The binder covers the exposed edge of a β-sheet, the helix beside it and the N-terminal tail of the arsenic resistance N-acetyltransferase ArsN2, from Halobacteria.

Target: MTDSSITLRKADAADADRVEALLKANGLPHSDVRLESGRFFVASADAAVVGIGGVETYGSNGLLRSVVVPESKRGRGYGTSLCDALEDRAQANGVETLYLLTTTAAAFFRRRGYEEVERERVPASIRQTTEFADLCPSSATCMRKEL

Starting design, a 68-residue minibinder: RNFRLSSFEEDGYYINVLVARKGGREYRLQFRVPKGASEAEVRRVLRQVAPYLSEEDFEELFRRVPRR

Predicted starting complex, target first:
């Protein structure tokens, strides 16, 4: 667990190359990233970028997406801190249930209190997102957490 | 320590979400700190929003709150 404070800020145009590179390096969808929408964040600790992540809000439902810690920053608890901050932001914005899709990190999110859910039981607003409908493979695990 | 802090940079200020435990209960608080706030200003805000923290936790929270 890291002792460093983590601060989120909205990603902007100056972050575009970094965000794209991190998503590509981690095999994550990057074609639909719209930094001007305000849904994407850069996480910093001690003035260094330690992660990125997105939260999209649809009423009381939210979509957590594109959570990445750079390889050089892994193993220091930043993934946990990043998810804490993104969940806190979602909850502060009125989200009651947070959804995500993952191919490789189901165990990590299960330890955070997410449970698997069938895609057919996901709210239509979440299922209709580009992430769910177009970008993630059908083999991805859909999970949710009550905030 | 008996708290967690998440901070969010906005234009001119930070929004902070403090999650703290007291007496076995969990409390969630949101507060703002202007960018450029002095140490005294930050401490005053923290005493108002989290007066129940031990001195150790208070000083650690103060250390973690962004203000620049």
């Amino acid at each position: 667990m890291t002792d460093s404070s983590i601060t989120l800020r909205k990603a902007d145009a100056a972050d575009a190359d970094r965000v794209e590179a991190l998503l590509k390096a981690n095999g994550l969808p990057h074609s639909d990233v719209r930094l001007e929408s305000g849904r994407f964040f850069v996480a910093s600790a001690d003035a260094a970028v330690v992660g990125i992540g997105g939260v999209e809000t649809y009423g009381s439902n939210g979509l957590l997406r594109s959570v990445v810690v750079p390889e050089s920053k892994r193993g220091r608890g930043y993934g946990t801190s990043l998810c804490d901050a993104l969940e806190d932001r979602a909850q502060a914005n009125g989200v009651e249930t947070l959804y995500l899709l993952t191919t490789t990190a189901a165990a990590f999110f299960r330890r955070r209190g997410y449970e698997e859910v069938e895609r057919e039981r996901v709210p239509a607003s979440i299922r209709q997102t580009t992430e769910f409908a177009d970008l993630c493979p059908s083999s991805a695990t859909c999970m949710r957490k009550e905030l | 320590r008996n708290f967690r802090l998440s901070s969010f940079e906005e234009d001119g200020y930070y929004i902070n979400v403090l999650v703290a435990r007291k007496g076995g209960r969990e409390y969630r608080l949101q507060f703002r700190v202007p960018k450029g706030a002095s140490e005294a200003e930050v401490r005053r805000v923290l005493r108002q929003v989290a007066p129940y923290l031990s001195e150790e936790d208070f000083e650690e929270l103060f250390r973690r709150v962004p203000r620049r």

Nothing here has been made or assayed, so all structures and binding effects are predictions. The binder's first strand pairs with the target's edge strand at Leu8, while its side chains reach the target helix around Asp88. Mutations are always in the binder, and each variant is built on the best design so far, called the template.

The first variant combines Phe8 to Leu, Glu10 to Asp, Val17 to Ile and Gln30 to Trp. On the target, Phe8 lies against Leu8, Ala85, Asp88 and Arg89, Glu10 pairs with Arg89, Val17 touches Asp88, and Gln30 grazes Ala92. Predicted binding goes down sharply. No reliable pose emerges, and the loss cannot be assigned to one mutation.

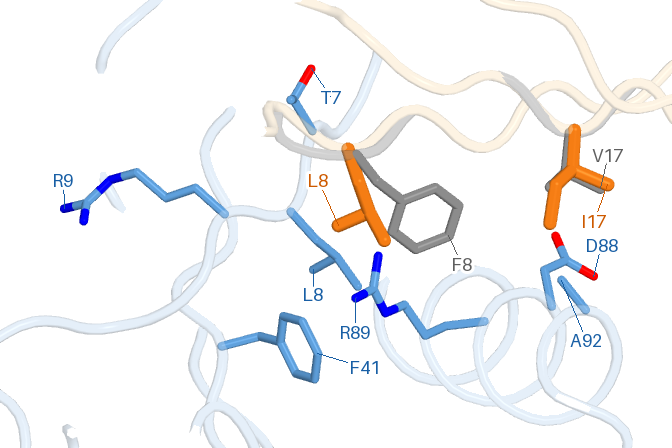
Phe8 to Leu and Val17 to Ile overlaid on the template's pose near target Leu8, Asp88 and Arg89, with old side chains gray, new ones orange and target residues blue. In every panel, a dashed line is a polar contact in that particular model; the text follows the consensus of the predictions, so the two can differ.

Arg1 to Ala, Arg4 to Val, Phe8 to Asn and Pro66 to Ala come together. Arg1 forms a salt bridge with target Asp3, Arg4 rests on Asp84 and bridges to Asp88, Phe8 sits between strand and helix, and Pro66 brushes Thr7. We'd expect binding far weaker than the template's. The binder cannot be placed with confidence, plausibly because charge pairing and nonpolar packing are removed at once.

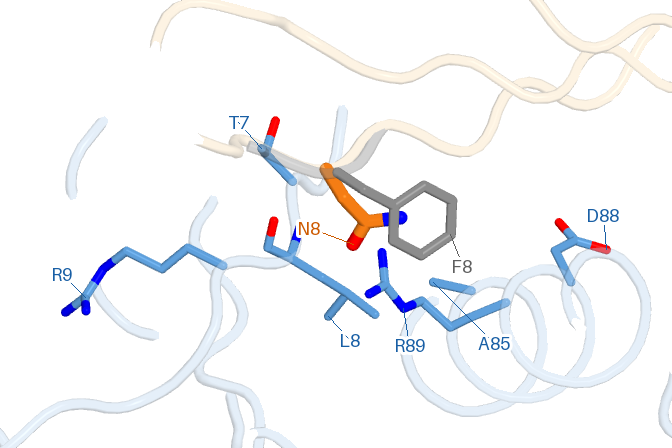
Phe8 to Asn overlaid on the template's pose near target Leu8, Ala85 and Arg89.

Arg4 to Pro, Val17 to Ile, Arg28 to Ala and Pro66 to Asn follow. Arg4, Val17 and Arg28 all meet target Asp88, Arg28 also hydrogen-bonds to Gln91, and Pro66 lies by Thr7. The predicted binding call is a large loss. The pose is uncertain. Asp88 loses both arginine partners, and proline may also disturb the binder's strand.

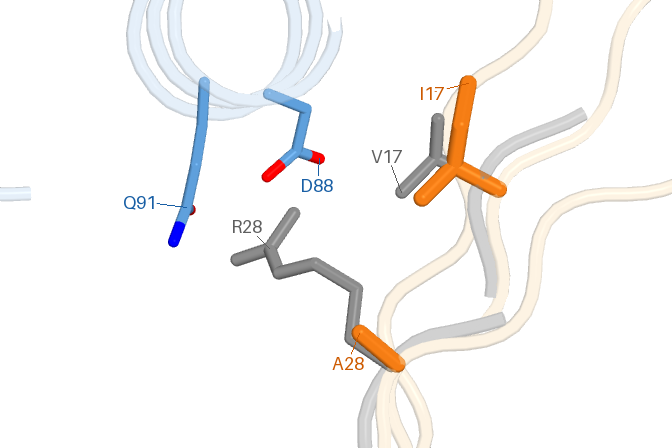
Arg28 to Ala and Val17 to Ile overlaid on the template's pose by target Asp88 and Gln91.

Next are Arg1 to Ser, Phe8 to Met, Glu9 to Leu and Pro66 to Leu, at positions facing target Asp3, the strand-helix groove, Arg9 and Thr7, respectively. Modelled binding holds. Met8 packs against target Leu8, Lys10, Phe41 and Arg89, and Leu9 keeps the backbone hydrogen bond to target Leu8. The Asp3 salt bridge goes, but binder Glu10 gains one with Lys10, perhaps in compensation. The template stays.

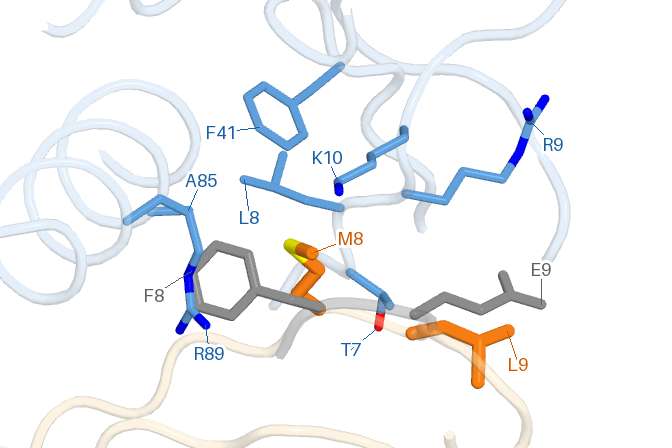
Phe8 to Met and Glu9 to Leu among target Leu8, Arg9, Lys10 and Phe41.

Arg1 to Asn changes only the residue paired with target Asp3. Judged against the template, the predicted hold is neither firmer nor looser. Asn1 finds no lasting contact, and binder Arg64 loses its hydrogen bond to the Asp3 backbone. These exposed contacts with the tail seem to be worth little.

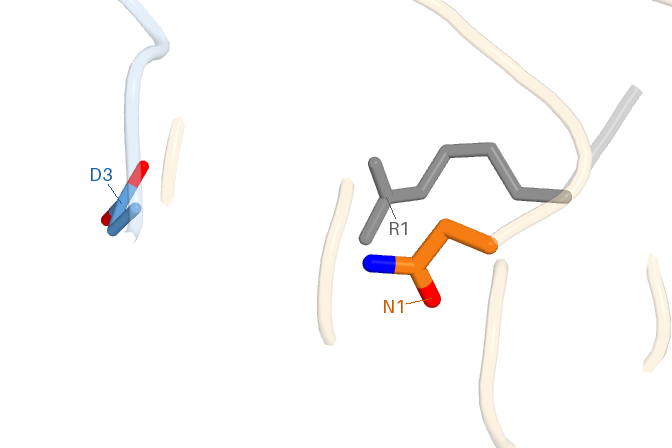
Arg1 to Asn beside target Asp3.

Arg4 to Ala shortens the side chain that meets target Asp84 and Asp88. Computed binding drops steeply. No dependable pose remains, so this mutation is enough to unsettle the interface. A methyl group presumably cannot replace a long cation on this acidic stretch of helix.

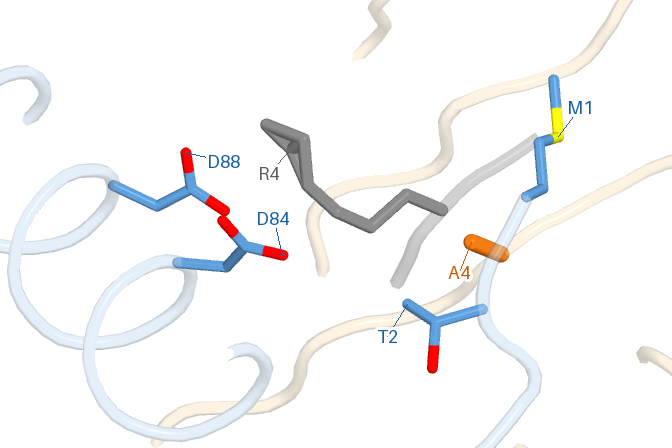
Arg4 to Ala with target Asp84 and Asp88.

Arg4 to Asn, Ser6 to Asn, Ser7 to Ala and Phe8 to Tyr rework the first strand. Arg4 and Ser6 engage target Asp88, Ser7 lies along Thr7 and Leu8, and Phe8 occupies the groove. We'd expect binding on par with the template's. The pose shifts: Asn4 hydrogen-bonds to target Thr2, Ser4 and Ser5, Asn6 to the Ile6 and Ser81 backbones, and strand pairing extends to Ile6. Tyr8 stays against target Leu8 and Arg89. The new bonds may offset the missing arginine, but the template is kept.

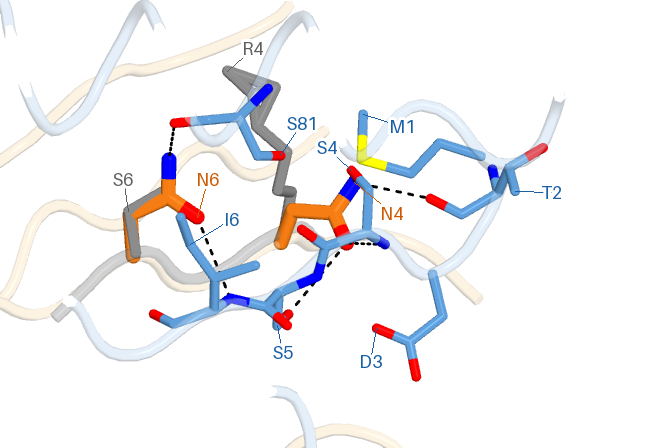
Arg4 to Asn and Ser6 to Asn near target Ser4, Ser5, Ile6 and Ser81, with the old binder overlaid on the new pose.

Arg28 to Phe replaces a salt bridge to target Asp88 and a hydrogen bond to Gln91. The predicted binding call is no change. The ring lies against both residues, and binder Val19 now touches Asp88, although Ser6 loses its hydrogen bond there. Packing can apparently stand in for charge at this position.

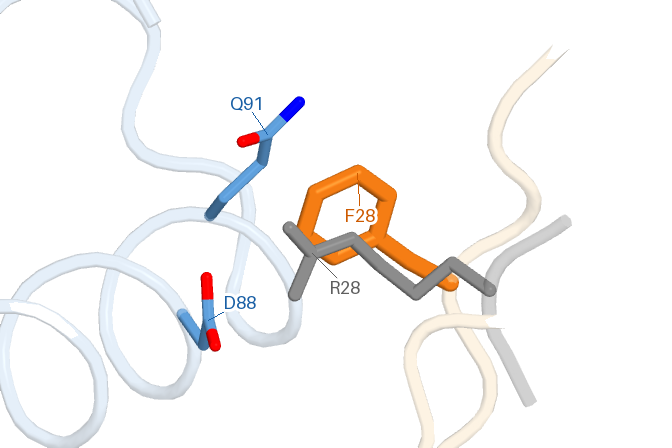
Arg28 to Phe against target Asp88 and Gln91.

Ser7 to Val, Phe8 to Leu, Val17 to Phe and Arg28 to Tyr are combined. The first two positions line target Thr7 and Leu8, and the others meet Asp88. Modelled binding worsens greatly. There is no trustworthy pose to inspect, though two new rings near Asp88 might crowd it.

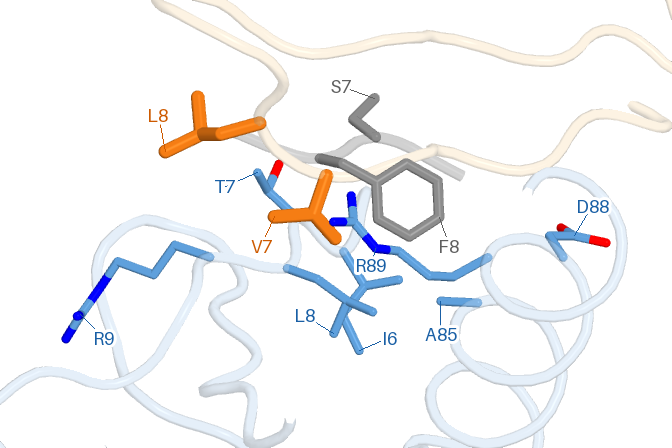
Phe8 to Leu and Ser7 to Val overlaid on the template's pose along target Thr7, Leu8 and Arg9.

Ile15 to Ala trims a second-strand residue with no lasting target contact. The predicted hold is firmer than the template's. Ala15 makes no steady contact either, and binder Ser7 stops packing against Thr7, so the contacts do not explain the gain. This variant becomes the template.

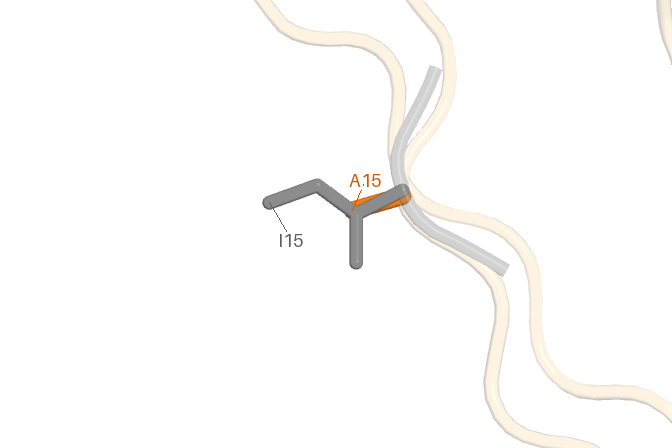
Ile15 to Ala, with no target residue near enough to be drawn.

Leu5 to Asn, Phe8 to Met, Val17 to Thr and Gln30 to Asn come next. Leu5 has no steady partner, Phe8 now touches target Leu8, Phe41, Ala85 and Arg89, Val17 meets Asp88, and Gln30 grazes Ala92. Predicted binding goes up. Met8 leaves Ala85 and reaches target Arg9 and Lys10, Thr17 stays on Asp88, Asn5 brushes Ser5, and Asn30 takes over the Gln91 hydrogen bond from Arg28. Binder Ser7 adds a backbone bond to Ile6. Longer strand pairing and a flexible groove residue may both help, but no mutation is isolated. All four enter the template.

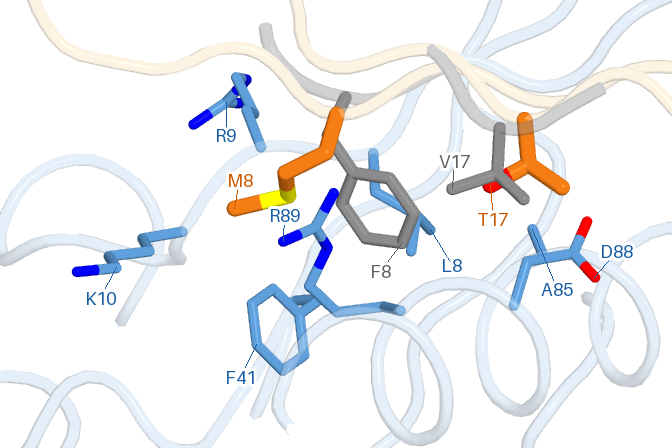
Phe8 to Met and Val17 to Thr with target Leu8, Lys10, Phe41, Asp88 and Arg89.

Arg4 to Glu, Ala15 to Asp, Thr17 to Lys and Asn30 to Val alter the charge facing the helix. Arg4 now bridges target Asp84 and Asp88, Ala15 skims Arg89, Thr17 touches Asp88, and Asn30 bonds to Gln91. We'd expect much weaker binding than the template's. The binder shifts, Glu4 bonds to target Ser4, and Asp15 and Val30 lack steady partners. Lys17 pairs with Asp88, but probably cannot make up for placing an acid near the aspartates.

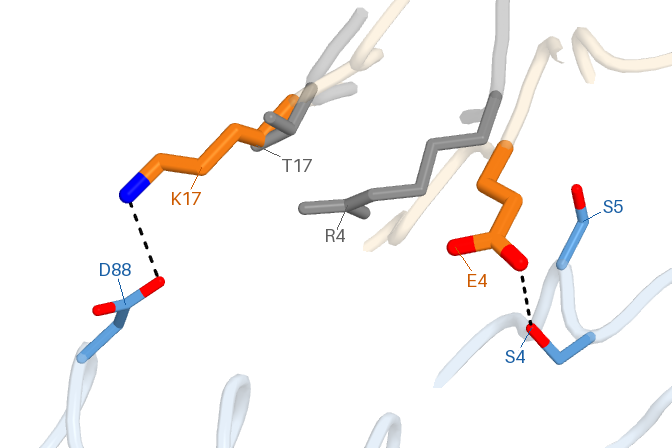
Arg4 to Glu and Thr17 to Lys near target Ser4, Ser5 and Asp88, with the old binder overlaid on the new pose.

Arg1 to Ser, Glu9 to Leu and Pro66 to Leu return, joined by Ala40 to Glu. The first three face target Asp3, Arg9 and Thr7, while Ala40 has no steady contact. The predicted binding call is a heavy loss. Leu9 retains its backbone bond and Glu40 finds no partner, but the Asp3 salt bridge, the packing on Arg9 and Asn30's bond to Gln91 disappear. The three returning mutations were tolerated earlier, so Glu40 or the changed template may be responsible.

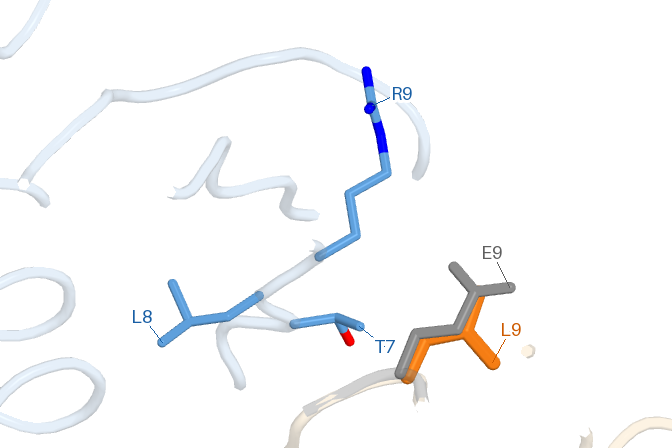
Glu9 to Leu beside target Thr7, Leu8 and Arg9.

Met8 to Tyr, Ala15 to Pro, Arg28 to Tyr and Asn30 to Ser affect residues touching the target's groove, Arg89, Asp88 and Gln91, respectively. Modelled binding worsens severely. No convincing pose is found. Tyr8 was tolerated in another setting, which makes proline within the second strand a reasonable, though unproven, suspect.

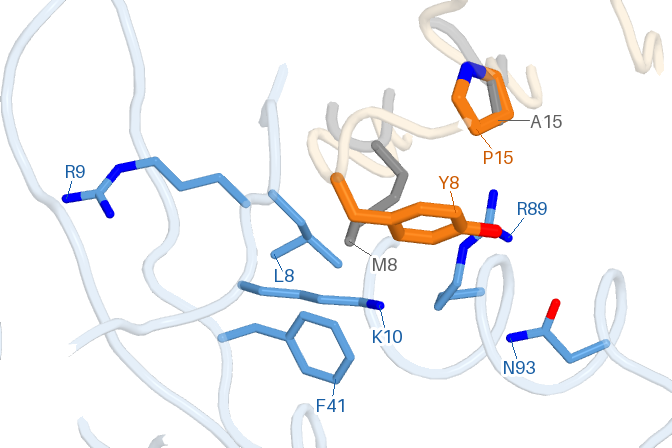
Met8 to Tyr and Ala15 to Pro overlaid on the template's pose near target Leu8, Phe41 and Arg89.

Met8 to Leu swaps the side chain lying against target Leu8, Arg9, Lys10, Phe41 and Arg89. The predicted hold is about as firm as the template's. Leucine keeps these contacts except Lys10, suggesting that either aliphatic chain suits the groove and that the earlier leucine variants may have suffered from their other mutations. The template keeps methionine.

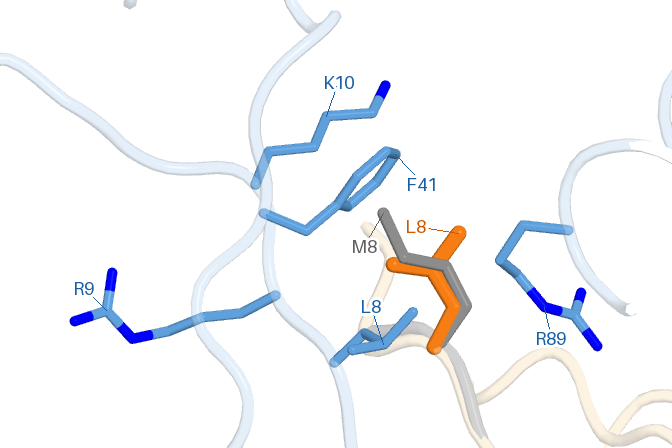
Met8 to Leu among target Leu8, Arg9, Lys10, Phe41 and Arg89.

Thr17 to Arg lengthens a residue resting on target Asp88. Computed binding falls a long way. Arg17 touches Asp88 and hydrogen-bonds to Gln91, but the Arg28 bridge to Asp88, the Arg4 bridge to Asp84 and the Ser7 backbone bond to Ile6 all break. Another long cation likely crowds and repels the arginines already there.

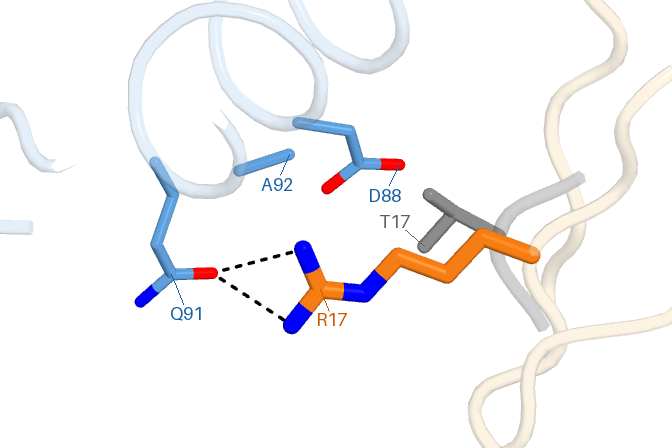
Thr17 to Arg near target Asp88, Gln91 and Ala92.

Arg64 to Ser shortens a residue in the binder's second helix that bonds to the target's Asp3 backbone and lies against Ser5. We'd expect weaker binding than the template's. Ser64 only grazes Ser5, apparently too short to hold the tail. The hydrogen bond was lost earlier without penalty, so the arginine's overall reach may matter more than that bond.

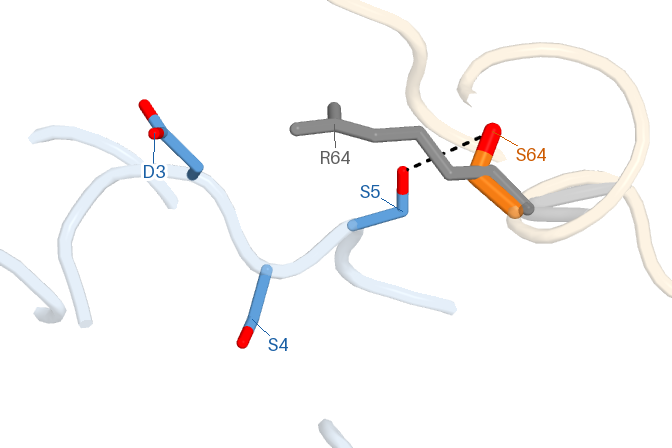
Arg64 to Ser beside target Asp3, Ser4 and Ser5.

The best design carries Leu5 to Asn, Phe8 to Met, Ile15 to Ala, Val17 to Thr and Gln30 to Asn. Its modelled interface is confident, and it is predicted to bind far better than the start.

Final design: RNFRNSSMEEDGYYANTLVARKGGREYRLNFRVPKGASEAEVRRVLRQVAPYLSEEDFEELFRRVPRR

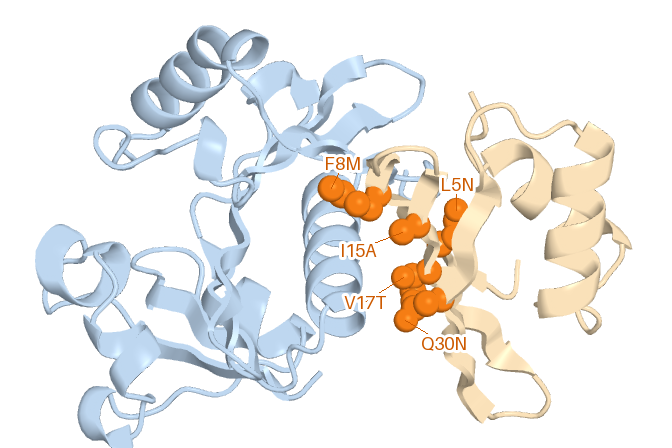
The final complex, with the target pale blue, the binder pale orange and side chains that differ from the start as orange spheres.

The predictions favor a binder strand that pairs through positions 7 and 9 with target Ile6 and Leu8, and puts methionine or leucine at position 8, against target Leu8, Phe41 and Arg89. On the target helix, they favor Arg4 reaching Asp84 and Asp88, with Ser6 and a compact residue such as Thr17 alongside. Position 28 accepts arginine or phenylalanine, at least in the starting design. The best design also pairs Glu10 with target Arg89 and Asn30 with Gln91, though neither is tested alone. Alanine is preferred to isoleucine at position 15, and Arg64 is worth keeping against the tail, whereas Arg1 looks replaceable. The changes to avoid are removing Arg4 without compensating hydrogen bonds, placing a long cation at position 17 and, less certainly, putting proline in the strands.